Target, a DUF3908 domain-containing protein from Paenibacillus: MNSYHDFKREMGSISYGGYTKILSNIQKYVTDDEVRAFYPKNFFTDSAEVEFFIFTEKSIIRFRQNARASDVMYYKNFQVETLRIIKSNSRQEERQLEIKLRSGESFFFDSKADSNHHWEDTYGKYIENIFIVLK

Starting design, a 66-residue minibinder: SNMTRPELLAEKKRLKDRFDGLAGQLMKVYPAGQAGTPAGKAEIAKLRAQIAETVRQLMEVDAELA

Structure prediction before any mutation:
Amino acid sequence: MNSYHDFKREMGSISYGGYTKILSNIQKYVTDDEVRAFYPKNFFTDSAEVEFFIFTEKSIIRFRQNARASDVMYYKNFQVETLRIIKSNSRQEERQLEIKLRSGESFFFDSKADSNHHWEDTYGKYIENIFIVLK
Amino acid sequence: SNMTRPELLAEKKRLKDRFDGLAGQLMKVYPAGQAGTPAGKAEIAKLRAQIAETVRQLMEVDAELA
């Protein structure tokens, strides 16, 4: 089952919160079959800026959007230098992930800070999948 | 509406929480392999309807806050 396809279909059909706009933009750049993992940073927080990360076999693609602007950043042919996952002993699904690329870029994902209590377990699973894909 | 601005902001927070919960429940139907079953399809349809109503209410509150 391609969880990105289901996320995109369901959230992209919602005419509130800017989900349709960012998801329709993403599909201009990547097909569902290319997506090995994804991370909808801040989709379910009060942040004014949302970020959507797409992990393909050879690229990390970061989509950012706020009220004034959007951008897309490709990290093509990336090489991971450090990949660190932190799992909570007391909150089974709580995870943090640090990705350091040899190019110097760093990404930090936090299932709790990047979402809310309804979504933090699901975001923990998104983080686990990213780790599996990149390891 | 007779709601004050603080009451509207509180109502928006409540509706956003409801929306986030419903969207989370919807996404949990797919990973469990239930989406293709009659029960899963019914649950998806129910959640989509509840999300749509919650969105309608959010848009109404936003219009009053404008």
């Amino acid at each position: 089952m391609n969880s990105y396809h289901d996320f995109k279909r369901e959230m992209g059909s919602i005419s509130y919160g800017g989900y349709t706009k960012i998801l329709s933009n993403i599909q201009k750049y990547v097909t569902d079959d290319e997506v090995r993992a994804f991370y909808p940073k801040n989709f379910f927080t009060d942040s004014a800026e949302v970020e959507f990360f797409i992990f393909t076999e050879k690229s990390i693609i970061r989509f950012r959007q706020n009220a004034r602007a959007s951008d897309v950043m490709y990290y093509k042919n990336f090489q991971v230098e450090t990949l660190r996952i932190i799992k909570s002993n007391s909150r089974q699904e709580e995870r943090q992930l640090e990705i350091k690329l040899r190019s110097g870029e760093s990404f930090f994902f936090d299932s709790k800070a990047d979402s809310n209590h309804h979504w933090e377990d699901t975001y923990g699973k998104y983080i686990e999948n990213i780790f599996i894909v990149l390891k | 509406s007779n709601m004050t601005r603080p009451e509207l902001l509180a109502e928006k927070k409540r509706l956003k929480d409801r929306f986030d919960g419903l969207a989370g429940q919807l996404m949990k139907v797919y990973p469990a392999g239930q989406a293709g079953t009659p029960a899963g399809k019914a649950e998806i349809a129910k959640l989509r309807a509840q999300i749509a109503e919650t969105v309608r209410q959010l848009m109404e509150v936003d219009a009053e806050l404008a």

The site on the target comprised helical residues D6, F7, R9, E10, M11 and Y19, together with loops bearing M1 and N2, I14 to Y16, F43 to D46, and N116 to W119. The binder met it with two helices. All structures and binding effects were model predictions, and experiments might show otherwise. Each design was made from, and compared with, the best so far, termed the working design. Mutations always refer to the binder.

In the first design, F19R, M27F and M59H together seemed to diminish predicted affinity. On binder helix 1, F19 had rested against target I14 and Y19, whereas arginine hydrogen-bonded to target Y16 instead. F27 kept the methionine's partners and added target M11. On helix 2, H59, V55, L58 and D62 all lost their interactions with target Y16. Arginine may have disturbed that arrangement, but no mutation was isolated, and the starting design was kept.

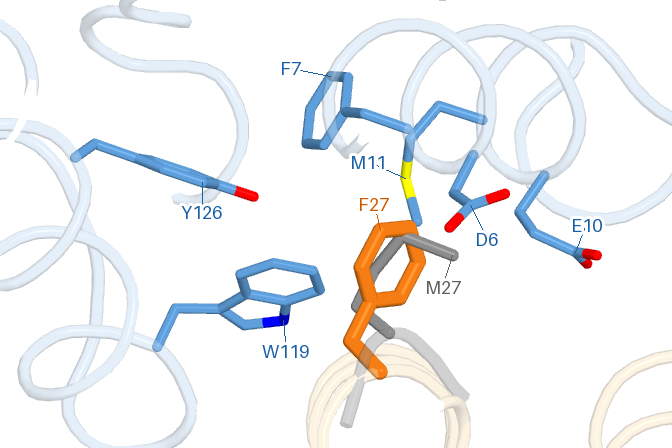
M27F beside target D6, F7, E10, M11, W119 and Y126, with the old side chain gray, the new one orange and target residues blue. The close-ups each come from a single predicted structure, whose polar contacts are dashed; a bond that most other predictions lack is treated as absent in the text.

In the I51N variant, modelled binding was weaker than in the working design. Isoleucine on binder helix 2 had packed against target I14, which asparagine only grazed. Binder D20 also lost target F44, and binder M59 lost target Y16. A polar amide was presumably a poor partner for the nonpolar I14.

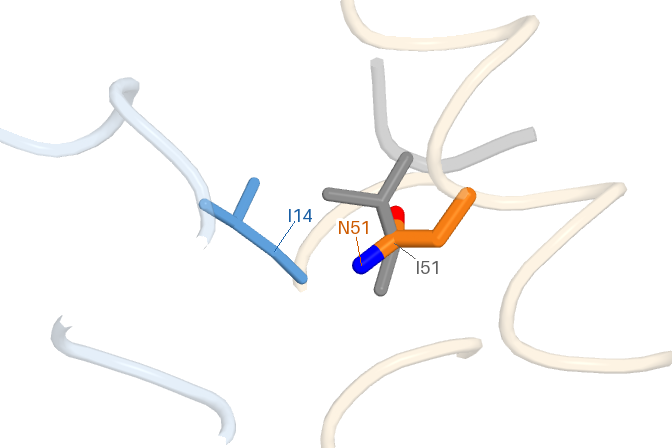
I51N with target I14.

According to the predictions, L26G appeared to compromise binding. Leucine on helix 1 had lain against target E10, and glycine made no lasting contact. The hydrogen bond from binder Y30 to target R9 also disappeared. Lost packing and glycine's low helix propensity could both have contributed.

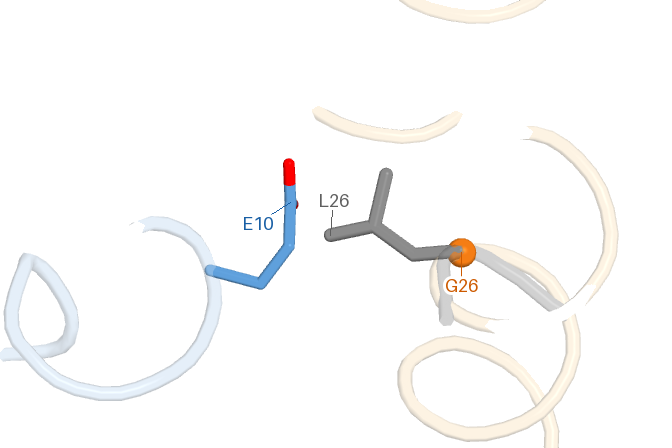
L26G with target E10.

There was reason to expect that K12M, M27Y and I44R together made binding much weaker. Binder position 12 stayed marginal to the interface. Unlike methionine, Y27 missed target D6 and E10, retaining F7 and W119 while reaching T122 and hydrogen-bonding to Y126. Binder R44 formed a salt bridge with target E10 but brought positive charge near target R9, and binder M59 and D62 lost interactions with target Y16. The new polar contacts evidently did not compensate, although the cost could not be assigned to one mutation.

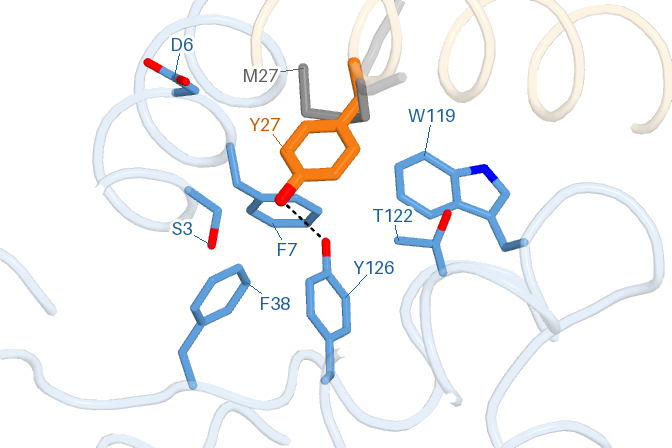
M27Y among target residues including D6, F7, W119, T122 and Y126.

D20A seemed to leave predicted affinity intact. Aspartate on helix 1 had touched target F44 and H118 and hydrogen-bonded to N116. Alanine kept only the backbone hydrogen bond with target W119, while binder F19 gained contact with F44. The carboxylate therefore probably offered little net benefit. As with every tie, the working design was retained.

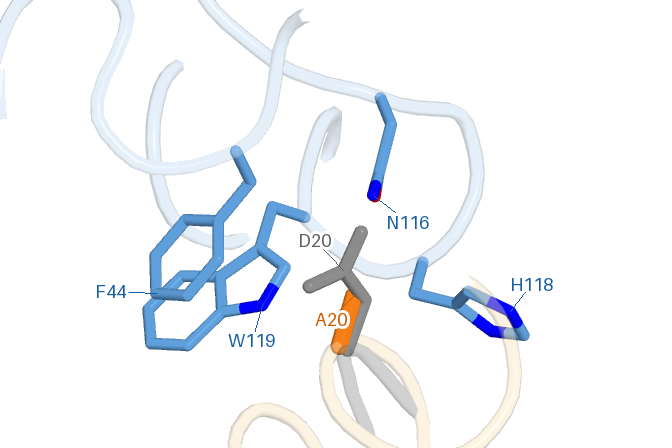
D20A with target F44, N116, H118 and W119.

In the L58A variant, computed binding was about as strong as in the working design. Alanine still packed against target Y16 from helix 2, as leucine had, suggesting that a small side chain sufficed there.

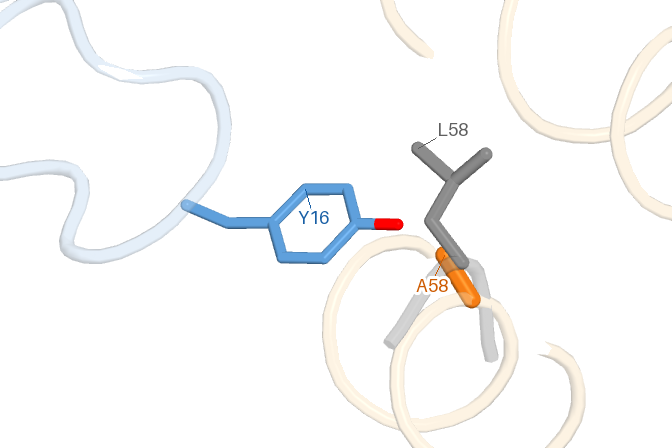
L58A with target Y16.

In the predictions, D17A appeared to impair binding. Aspartate on helix 1 had both packed against target H118 and formed a side-chain hydrogen bond with it, whereas alanine preserved only the backbone hydrogen bond. A carboxylate is a good acceptor for histidine, and its removal, with nothing gained elsewhere, plausibly explained the decline.

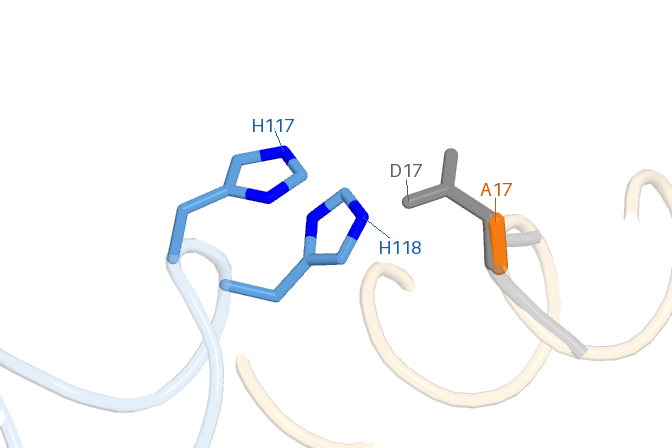
D17A with target H117 and H118.

Combining D17N, F19Y and L26F was expected to make binding far weaker. Binder N17 preserved the hydrogen bonds to target H118 but not the packing. The new tyrosine gave up the phenylalanine's packing on target I14 and Y19, instead hydrogen-bonding to the I14 backbone and leaning on Y16. Binder F26 touched target I14 as well as E10, while binder M59 and D62 stopped packing on target Y16. As in the first design, a more polar residue at position 19 accompanied disruption around Y16, although its share was uncertain.

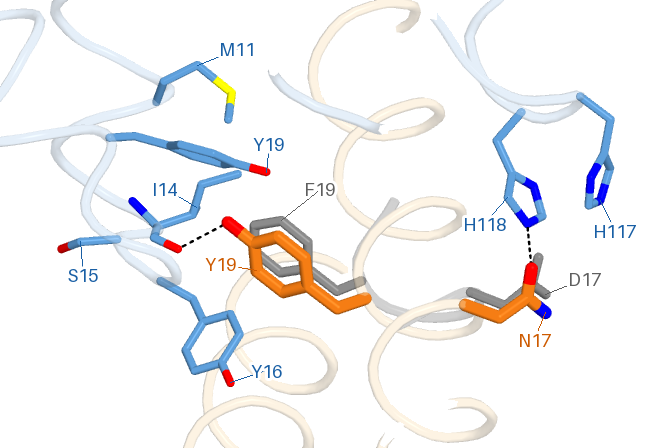
F19Y and D17N near target residues including I14, Y16, Y19, H117 and H118.

D20Y seemed to enhance predicted affinity. Tyrosine gave up the aspartate's contact with target H118 and hydrogen bond to N116, but packed against F44 and N116, hydrogen-bonded to the T45 backbone and kept the backbone bond with W119. Binder K16 also gained a salt bridge with target D46. Since alanine had been neutral, the benefit probably came from what the ring and hydroxyl added, rather than from removing the charge alone. This became the working design.

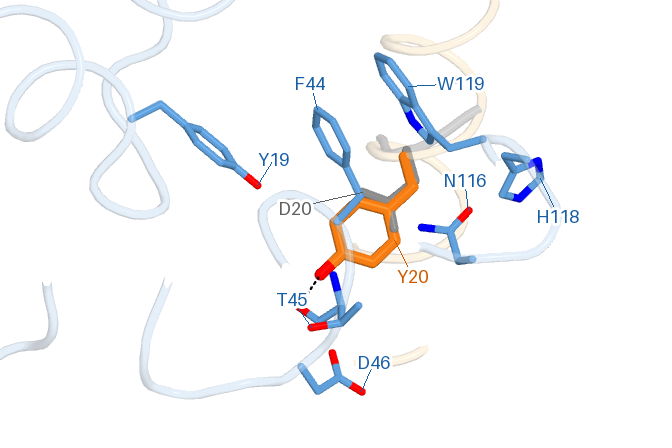
D20Y among target residues including F44, T45, D46, N116 and W119.

In the variant carrying F19Y, Y30F and R48F, modelled binding was much weaker than in the working design. Tyrosine at binder position 19 again left target I14 and Y19, this time for S15 and Y16. Binder F30, lacking a hydroxyl, lost the hydrogen bonds to target R9 and E10 and merely packed on R9. On helix 2, F48 touched target S13 in place of the arginine's salt bridge with E10. Depriving E10 of these polar partners was a likely, though not isolated, cause.

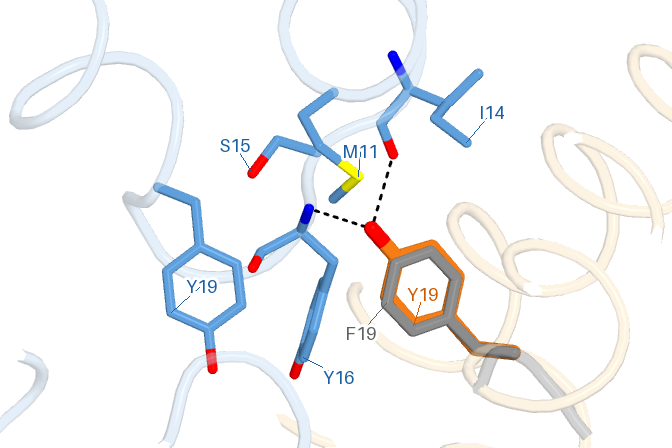
F19Y with target M11, I14, S15, Y16 and Y19.

By the model's estimate, D17L, M27I and V55I together appeared to be neutral. Binder L17 scarcely reached target H118, I27 kept target F7, E10 and W119 but lost D6, and I55 added target I14 to the valine's contact with Y16. Given the D17A result, the extra packing on helix 2 may have offset a loss at position 17, or the aspartate may have mattered less with binder Y20 present.

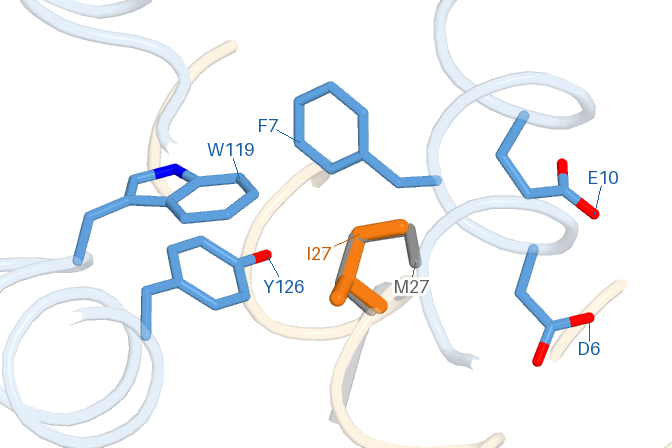
M27I with target D6, F7, E10, W119 and Y126.

There was reason to expect that G24A made binding neither stronger nor weaker. Glycine on helix 1 had only brushed target W119. Alanine packed against both H118 and W119, and binder M27 gained target M11. The contacts did not explain why this added packing brought no benefit.

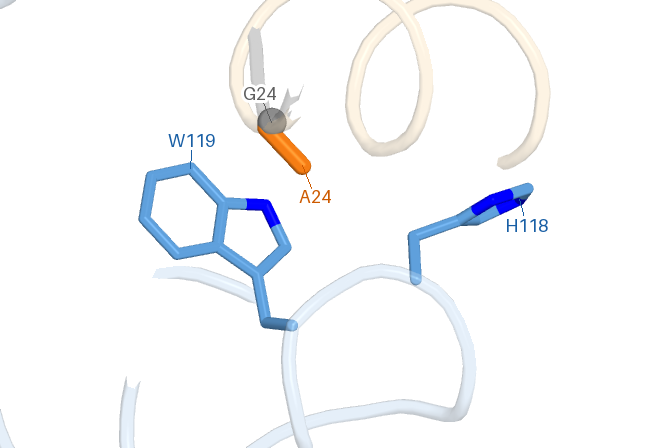
G24A with target H118 and W119.

K16E, D17Q and G21M together seemed to lower predicted affinity. Glutamate at binder position 16 hydrogen-bonded to target Y16, but replaced the salt bridge to target D46 with a like-charge approach. Binder Q17 lost the hydrogen bonds to target H118, although M21 packed there more than glycine had. Binder D62 also lost its hydrogen bond to target Y16. Charge repulsion and the lost bonds probably outweighed the gains.

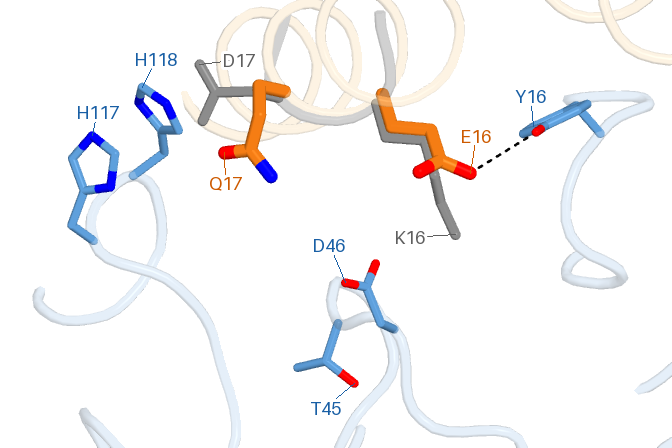
D17Q and K16E with target Y16, T45, D46, H117 and H118.

In the G21S, K28L and R48Y variant, computed binding was far weaker than in the working design. Binder S21 gained packing on target H118, position 28 remained peripheral, and binder M27 lost target D6. Binder Y48 hydrogen-bonded to target E10 but could not reproduce the salt bridge. That charge pair was the most plausible loss, despite the arginine's proximity to target R9, though it was not tested alone.

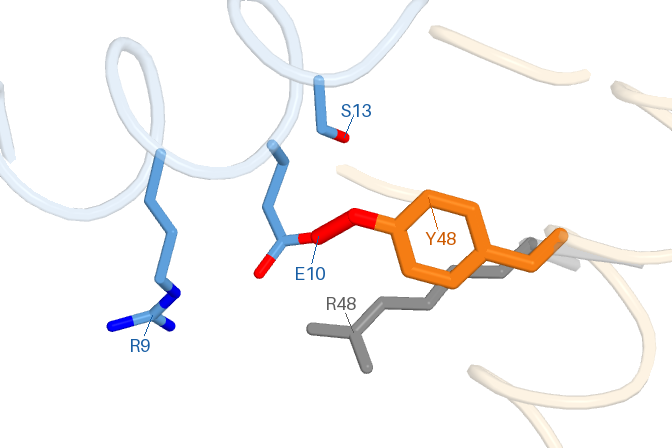
R48Y with target R9, E10 and S13.

In the predictions, M59H alone appeared to be neutral. Histidine kept the methionine's packing on target Y16 and added a hydrogen bond to the S15 backbone. The new bond may only have repaid the cost of shedding water from a more polar side chain.

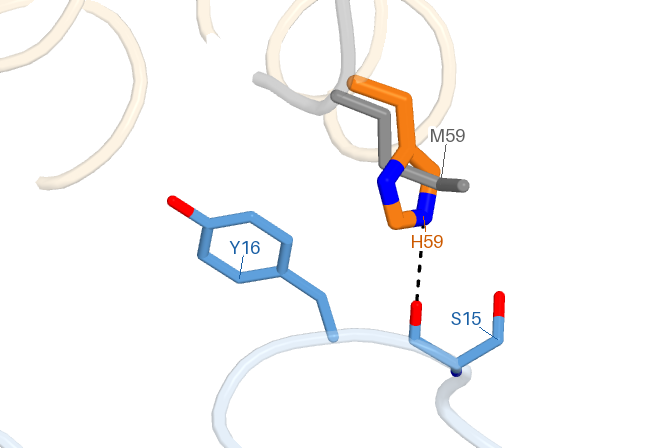
M59H with target S15 and Y16.

G21T, G24R and R48A together were expected to make binding much weaker. The variant could not be placed on the target with confidence, so its contacts were unknown. Alanine could not have maintained the salt bridge to target E10, and larger residues replacing the glycines might have crowded target H118 and W119, but both explanations were conjecture.

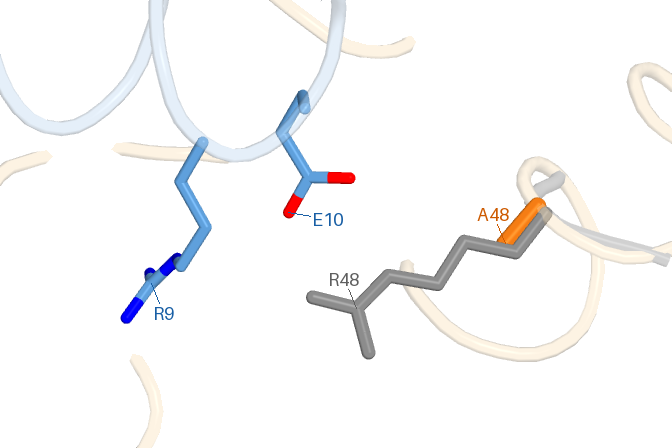
R48A with target R9 and E10, the variant being overlaid on the working design's pose.

M27F, P31D and M59H together seemed to enhance predicted affinity. Binder F27 lost target D6 but kept F7, E10 and W119 and added N2 and M11, an aromatic ring plausibly suiting this largely nonpolar patch. Binder D31 touched target M1, where proline had made no lasting contact, and H59 again engaged target S15 and Y16. As M59H alone had been neutral, the gain probably involved M27F, P31D or both. The result also pointed to F19R as the liability in the first design, although the backgrounds differed. All three mutations were carried forward.

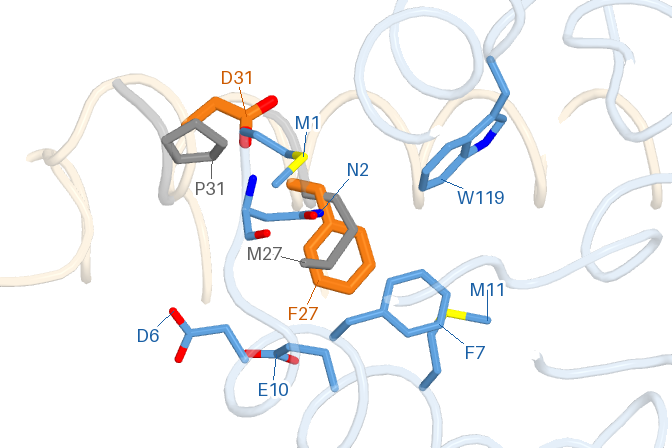
M27F and P31D with target M1, N2, D6, F7, E10, M11 and W119.

This last design was the best overall, with a confidently modelled interface and stronger predicted binding than the start. It carried D20Y, M27F, P31D and M59H.

Final design: SNMTRPELLAEKKRLKDRFYGLAGQLFKVYDAGQAGTPAGKAEIAKLRAQIAETVRQLHEVDAELA

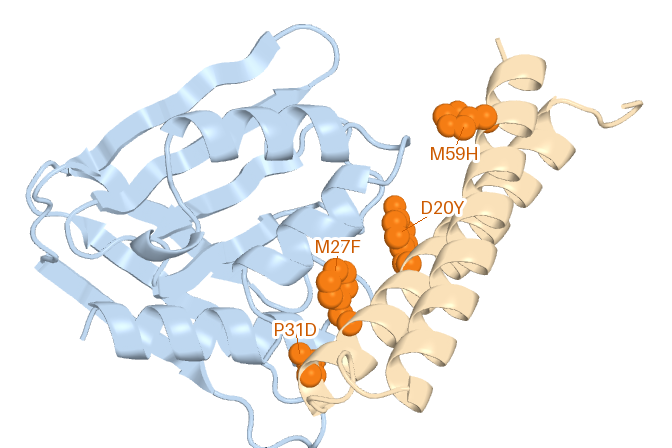
The final complex, with the target pale blue, the binder pale orange and side chains differing from the start as orange spheres.

Overall, the predictions favored a binder with tyrosine at position 20 against the target's F44 and T45, the only mutation that helped on its own. They also favored nonpolar side chains at binder positions 19 and 51 against target I14, leucine at 26 against target E10, and, less certainly, phenylalanine at 27 against target F7, M11 and W119. The preferred polar pairings were binder D17 with target H118 and, on evidence from combined mutations, binder K16 with target D46 and binder Y30 and R48 with target E10. Around target Y16, binder positions 58 and 59 tolerated substitution. The predictions argued against glycine at 26, asparagine at 51 and alanine at 17 and, more tentatively, against arginine or tyrosine at 19, tyrosine at 27, an acid at 16 and any loss of the positive charge at 48.